Side-chain swaps in a minibinder modelled against the phosphatase PtpB

The starting design was a helical minibinder of 74 residues, set against a surface of helices and an adjoining loop on the low molecular weight protein-tyrosine-phosphatase PtpB from Bacillota.

Target sequence: MDADDTARAPMAKAILQSKELPWPMEIGSRGLVVLFPQPVNQKVEAVLARNGLSAKDHTTTPLTAEDINDDTLLLVMEDSQREKIREDFPDAPHLQTIAGFLRLAGDIPALYGEPLTEYGKCYEALEFLIEGVLARLKEEEEQ

Starting binder sequence: NSEGNSPFVQAMLELIAPESRERIREIMQRSPPAFEALMRFLRFLAAAASPEDRREVERLIREFREEYRRRRAQ

The predicted pose of the binder on its target:
């Protein structure tokens, strides 16, 4: 989940969908502010394509109350996004930053206005974090 | 022009801050794919970082690689 669902969130979604999942699960992405459906950022698609992936079918989707429930883990890119969602949904049960879910410091920085090389670095960071998420989910199932 | 890291690179360096490194070690040991992704990420980060931070990232790459291989050998 991200501010507008055009860059970091769809990149992370495509990466996660490419991985072997510990159990069947639905994978989606959402934006805090989505006034109109929009395609993924072109630099994101370029980075995904270089890695054999695609988000060409992606359109931006707003976060709604239906997305916030006991069966949904909501991972956000920045702590400020987590705080904003908590204001609107005080009782959201499974809301964390992706780094915070792994107990790591820091946020995934916004990509707006950055060159293609920074999108590539973001991809590698997200791939690491997503493998960490999968490892934690697998560990929790085994307990 | 001898500026430090860009704001974007600086944010990426915070993901591997000293307080996070024990957790990163746990993740990489639990998941070989996470270790491989971590190595690729660190190589990109080292290429973009200031000379001072590059040395630290390169040291971290060697340290994590050696630690990963050692723990796997046991």
């Amino acid at each position: 989940m991200d501010a507008d669902d055009t860059a970091r969130a769809p990149m992370a979604k495509a990466i996660l969908q490419s991985k072997e999942l510990p159990w069947p699960m639905e994978i989606g992405s959402r934006g805090l502010v989505v006034l109109f459906p929009q395609p993924v950022n072109q630099k994101v698609e370029a980075v995904l394509a270089r890695n054999g992936l695609s988000a060409k079918d992606h359109t931006t989707t707003p976060l709604t109350a239906e997305d916030i429930n006991d069966d949904t883990l909501l991972l956000v890119m920045e702590d400020s996004q987590r705080e904003k969602i908590r204001e609107d949904f005080p009782d959201a049960p499974h809301l964390q930053t992706i780094a915070g879910f792994l107990r790591l410091a820091g946020d995934i920085p916004a990509l707006y206005g950055e060159p293609l090389t920074e999108y590539g670095k973001c991809y590698e960071a997200l791939e690491f974090l997503i493998e960490g998420v999968l490892a934690r989910l697998k560990e929790e199932e085994e307990q | 022009n001898s500026e430090g890291n860009s704001p974007f690179v600086q944010a990426m360096l915070e993901l591997i801050a000293p307080e996070s490194r024990e957790r990163i070690r746990e993740i990489m040991q639990r998941s070989p794919p996470a270790f491989e992704a971590l190595m690729r990420f660190l190589r990109f980060l080292a290429a973009a970082a200031s000379p001072e931070d590059r040395r630290e990232v390169e040291r971290l790459i060697r340290e994590f690689r050696e630690e990963y291989r050692r723990r796997r050998a046991q």

The binder's first helix laid Phe8, Ala11, Met12 and Leu15 along the target loop that includes Gly106 and Pro109. Its second helix brought Ile24 and Ile27 onto the target's Leu104 and Phe128, while the third covered Phe128 with Leu38 and set Arg40 against the target's Glu124 and Glu127. All structures were computed, and every statement about binding is a prediction drawn from a modelled interface, not a measurement.

In the first round, E14F/L38W ranked far worse than the starting design. Glu14 had only grazed the target's Ala105, whereas Leu38 had rested on its Phe128. The variant could not be placed on the target with confidence, so its contacts are unknown. Tryptophan may have been too bulky for the space beside Phe128, but the swaps were not tested separately. The starting design remained the current lead.

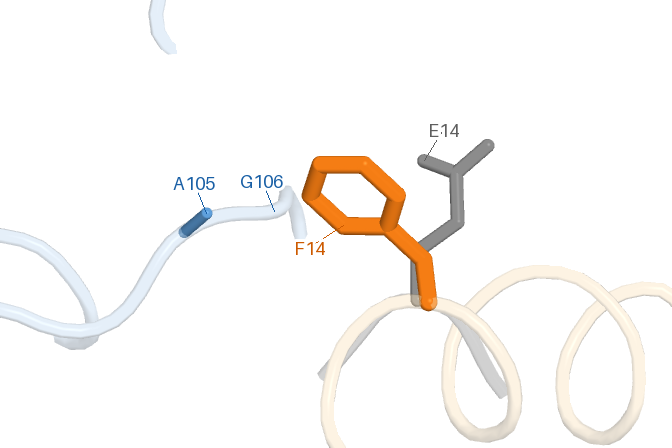
E14F near the target's Ala105 and Gly106, with the old side chain in gray, the new one in orange and target residues in blue. In every panel, a dashed line is a polar contact in that particular model; the discussion ignores those that don't recur across predictions.

The next swap, M28Y in the second helix, was predicted to be beneficial. Met28 had made no lasting contact, but the tyrosine lay against the target's Phe128 and Gly132 and formed a hydrogen bond to the backbone of Phe128. Glycine leaves room on a helix surface for a flat ring, and tyrosine probably helped by filling that room while offering a hydroxyl to the main chain. The binder's Phe8 also traded the target's Glu114 and Glu118 for Lys121 and Cys122. This variant became the current lead.

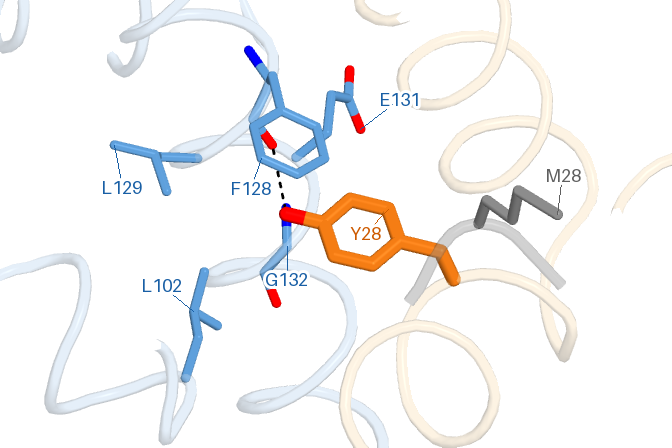
M28Y with the target's Leu102, Phe128, Leu129, Glu131 and Gly132.

A34S, in the third helix, ranked about level with the current lead and was not kept. Alanine and serine both merely brushed the target's Ala135 in this comparison, so the small added hydroxyl appeared neither to find a partner nor to get in the way.

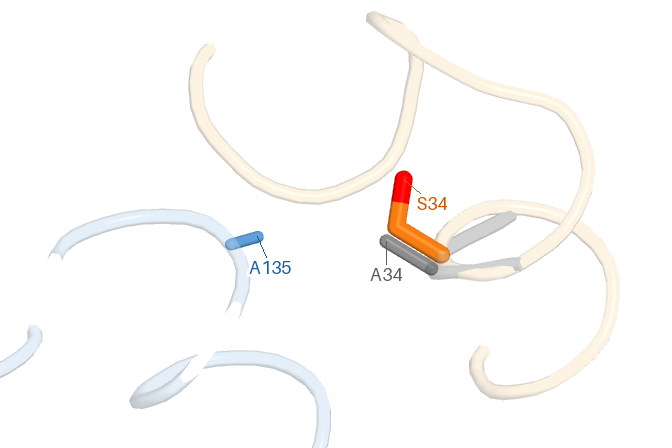
A34S beside the target's Ala135.

The fourth round combined A11E/M12V in the first helix and was predicted to be neutral. Glu11 kept the alanine's contact with the target's Pro109 but brought a negative charge near Asp107, and the shorter Val12 scarcely reached the target's Ala125, on which methionine had rested. New contacts from the binder's Leu15 to the target's Gly106, Phe128 and Leu129 may have offset these drawbacks. Neither swap was retained.

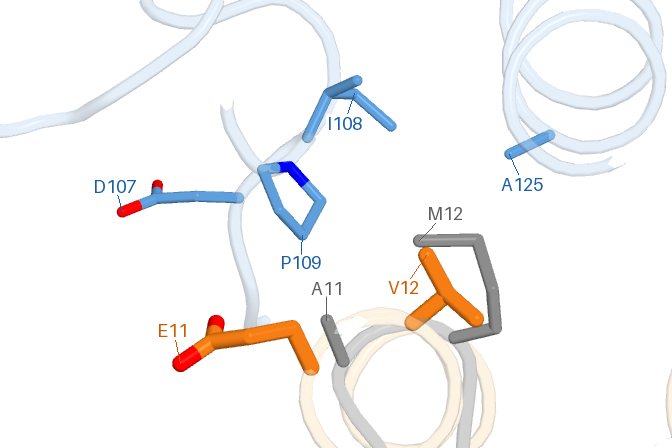
A11E/M12V with the target's Asp107, Ile108, Pro109 and Ala125.

With V9T/F44R, the design was expected to be a stronger binder. In the first helix, Thr9 touched the target's Lys121 more lightly than valine had. In the third, Arg44 preserved the phenylalanine's contacts with the target's Lys121 and Glu124 and added a salt bridge to Glu124. A polar side chain plausibly suited this charged patch better than an aromatic ring, although the gain could not be assigned to either swap alone. Both entered the current lead.

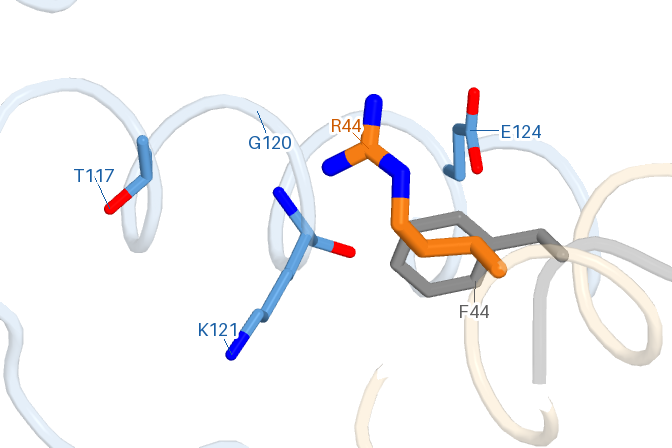
F44R with the target's Thr117, Gly120, Lys121 and Glu124.

E14K/A47E left the ranking essentially unchanged. Lys14 settled against the target's Ala105 and Gly106, which glutamate had only skimmed, while binder position 47 stayed clear of the target as either residue. Closer contact at this edge of the loop seemed to be worth little, and the pair was dropped.

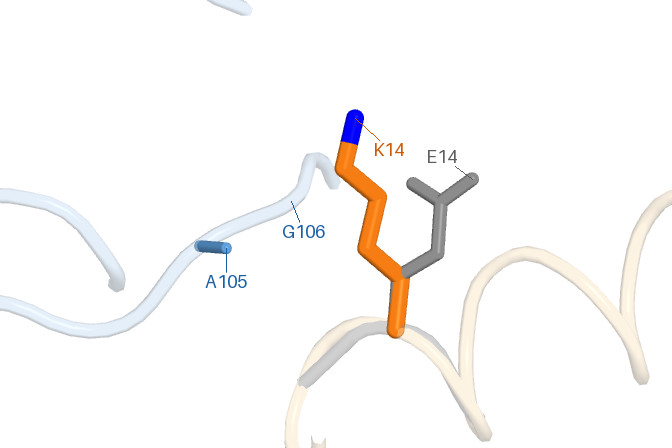
E14K beside the target's Ala105 and Gly106.

In the seventh round, L15M was predicted to be neutral. Leu15 had lain on the target's Gly106, and the more flexible methionine reached Ala99, Leu104 and Leu129 instead. One set of nonpolar contacts apparently served as well as the other, and leucine stayed.

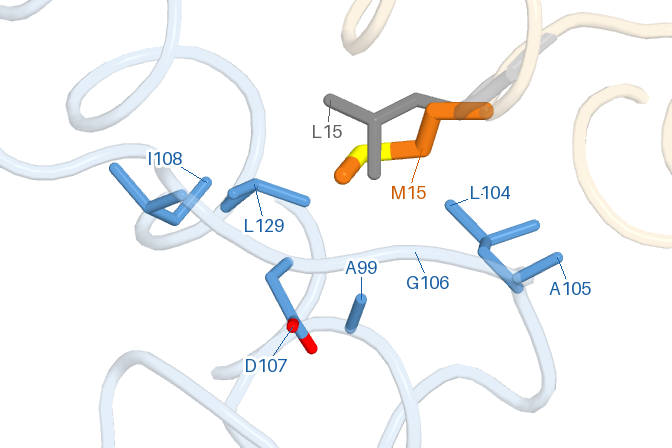
L15M among the target's Ala99, Leu104, Gly106, Ile108 and Leu129.

The third-helix pair A37L/R44M ranked worse and was discarded. Leu37 met the same target residues as alanine, Glu127 and Glu131, placing a larger hydrophobic group between acids. Met44 still lay against the target's Lys121 and Glu124 but could not form a salt bridge. Farther away, the binder's Phe8, Leu15 and Ile24 lost touch with the target's Leu111, Gly106 and Leu104, respectively. This suggested a looser overall fit, for which either swap could have been responsible.

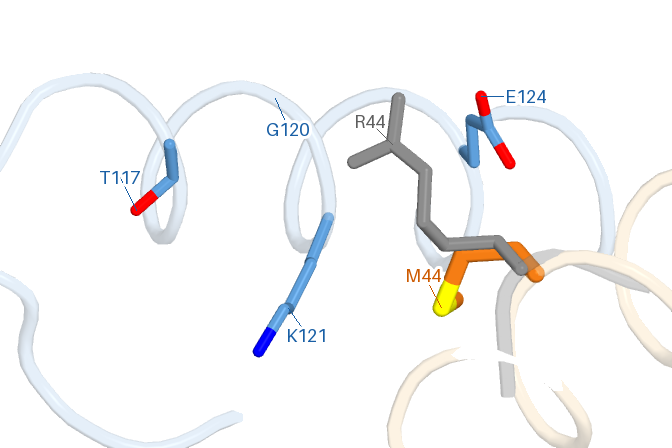
R44M with the target's Thr117, Gly120, Lys121 and Glu124.

The charge reversal R44D ranked about the same as the current lead. Asp44 gave up the salt bridge and the contact with the target's Lys121, but still touched Glu124. The bridge therefore appeared dispensable, which made it a poor explanation for the gain with V9T/F44R or the loss with A37L/R44M. Polarity may have mattered more here than the sign of the charge, or the accompanying swaps may have driven those results. Arg44 was kept.

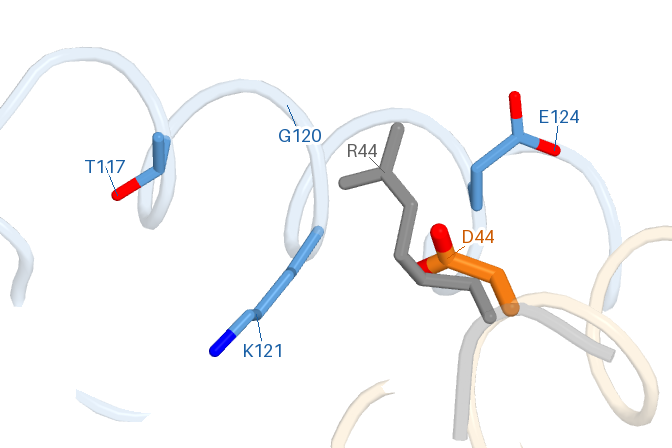
R44D with the target's Thr117, Gly120, Lys121 and Glu124.

The tenth round introduced A37D, and the variant was expected to be a far weaker binder. Ala37 had fitted against the target's Glu127 and Glu131, whereas aspartate touched only Glu131 and put a like charge beside it. The binder's Phe8 and Leu15 again lost contacts with the target loop. Repulsion was a likely cause, perhaps compounded by crowding, since the variant carrying an uncharged leucine here had also fallen in rank. Alanine remained in place.

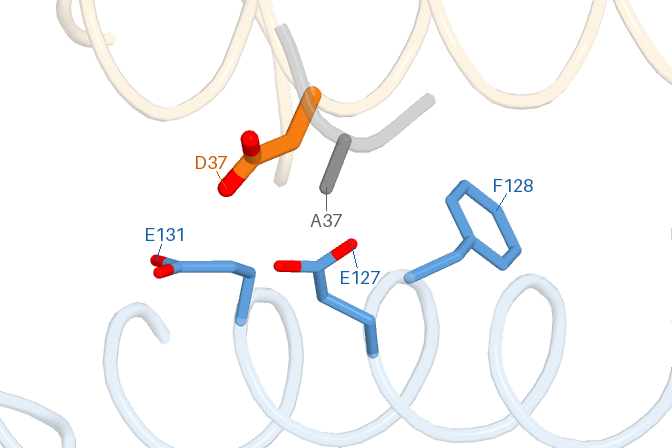
A37D facing the target's Glu127, Phe128 and Glu131.

A34H, a turn away on the same helix, was predicted to be deleterious. Where alanine had rested on the target's Glu131, histidine also reached Phe128 and Gly132 and hydrogen-bonded to the Phe128 backbone. However, the binder's Tyr28 lost both its hydrogen bond and its packing with Phe128, and Ile27 left Gly132. Histidine seemed to compete for a site that the second helix already filled well, and it was not adopted.

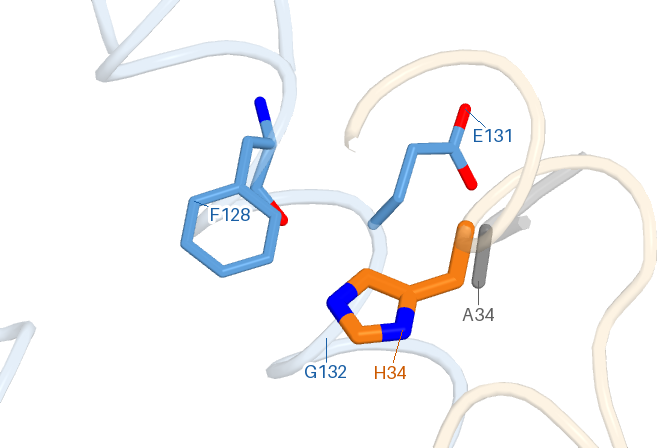
A34H with the target's Phe128, Glu131 and Gly132.

Back in the first helix, L15S ranked worse than the current lead. Serine lost the leucine's contact with the target's Gly106 and made only glancing contact with Leu104 and Ala105. Because methionine had been tolerated, the position appeared to need a sizeable nonpolar side chain more than one exact shape. Leu15 was retained.

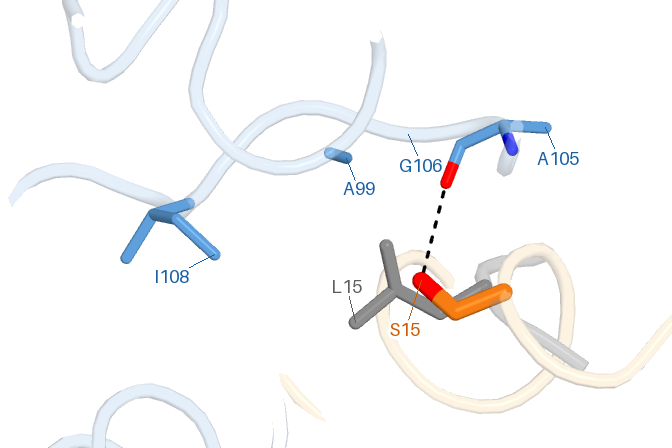
L15S near the target's Ala99, Ala105, Gly106 and Ile108.

R30Q, in the loop between the second and third helices, was predicted to be neutral and was not carried forward. Arg30 had formed a salt bridge with the target's Glu139, and glutamine found no regular partner. Meanwhile the binder's Arg23 gained a hydrogen bond to the backbone of the target's Leu102 but drew near the like-charged Arg136.

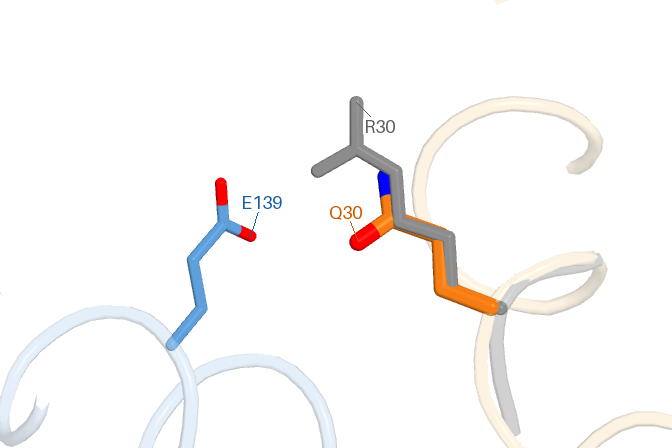
R30Q beside the target's Glu139.

At the same position, R30Y also ranked level with the current lead. Tyrosine likewise lost the bridge to the target's Glu139 and put nothing in its place. Together these rounds suggested that the ion pair contributed little, as is common where water can compete for both charges. Arg30 stayed.

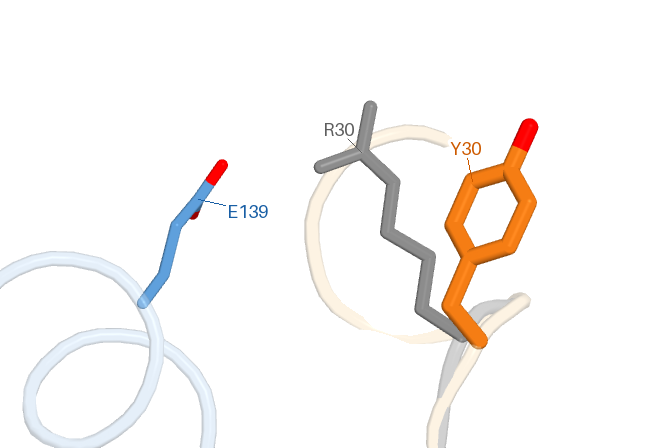
R30Y beside the target's Glu139.

In the fifteenth round, I24V/I27K in the second helix was predicted to be strongly deleterious. Ile24 had covered the target's Leu104, and Ile27 its Leu102 and Gly132. Afterwards the binder sat differently, with Val24 on the target's Phe128 and Lys27 only just reaching Ala135, while the binder's Leu15 and Ala34 lost contacts too. Trimming one hydrophobic side chain and charging another probably disrupted the nonpolar centre of the interface, though their separate shares are unknown. The pair was rejected.

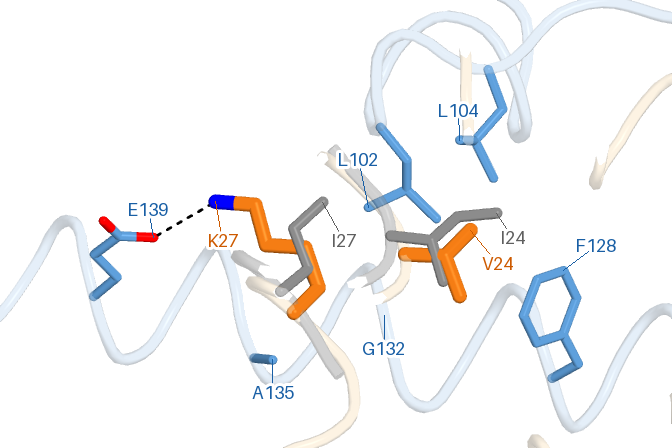
I24V/I27K with the target's Leu102, Leu104, Phe128, Gly132, Ala135 and Glu139.

N1G, at the binder's amino terminus, ranked better and joined the current lead. Neither asparagine nor glycine held any contact with the target. The binder's Arg23 gained a hydrogen bond to the backbone of the target's Leu102, but that bond had also appeared with the neutral R30Q, so the contacts did not explain the gain.

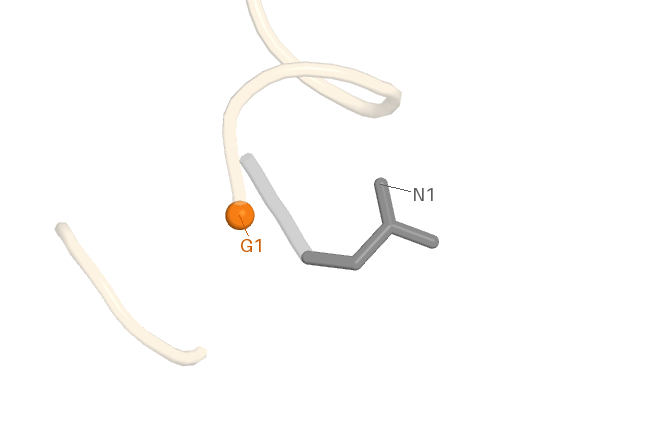
N1G, with no target residue close enough to be drawn.

The swap I27L was predicted to be neutral. Leucine kept the isoleucine's contacts with the target's Leu102 and Gly132 and extended to Ala135 and Arg136, while the binder's Leu15 slipped off the target's Gly106. A differently branched aliphatic residue thus seemed acceptable, but its wider reach brought no advantage, and Ile27 was kept.

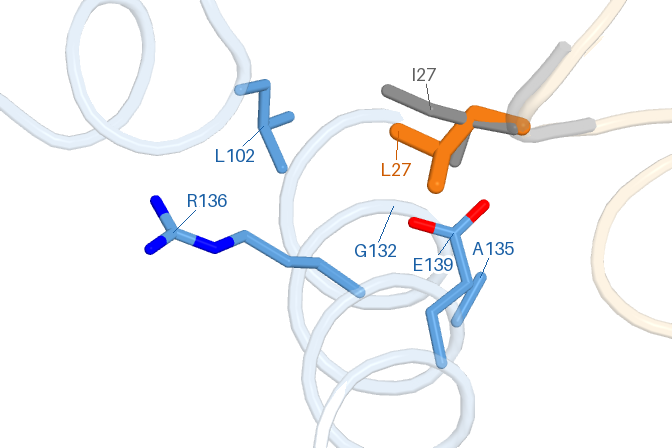
I27L with the target's Leu102, Gly132, Ala135, Arg136 and Glu139.

The best design overall carried N1G/V9T/M28Y/F44R. It ranked far better than the starting design, and its interface was predicted with confidence.

Final binder sequence: GSEGNSPFTQAMLELIAPESRERIREIYQRSPPAFEALMRFLRRLAAAASPEDRREVERLIREFREEYRRRRAQ

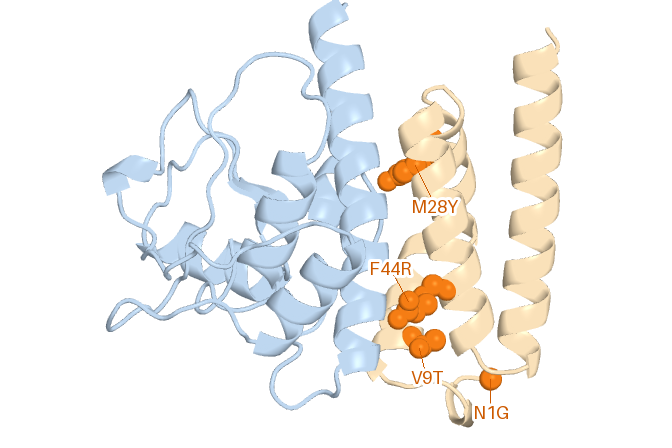
The final complex, with the target in pale blue, the binder in pale orange and the side chains changed by N1G/V9T/M28Y/F44R as orange spheres.

Taken together, the predictions favoured a binder that covered the target's Leu102, Leu104, Phe128 and Gly132 with nonpolar side chains. That meant isoleucine at binder position 24, isoleucine or leucine at 27, and tyrosine at 28, which joined ring packing to a backbone hydrogen bond and was beneficial on its own. The binder's Leu38 and Phe41 completed the cover of Phe128. Along the target loop, the models favoured leucine or methionine at binder position 15, with Phe8 bridging to the neighbouring target helix, although Phe8 and Phe41 were never varied.

Opposite the target's Glu127 and Glu131, the predictions favoured small residues: alanine at binder position 37, and alanine or serine at 34. Position 44 accepted either charge, and position 30 did not need its salt bridge. The changes to avoid were an acid at 37, a bulky ring at 34 that competed with Tyr28, and a small polar residue at 15. On the less certain evidence of paired swaps, the models also disfavoured added bulk at 37 or 38, and a smaller residue at 24 combined with a charge at 27.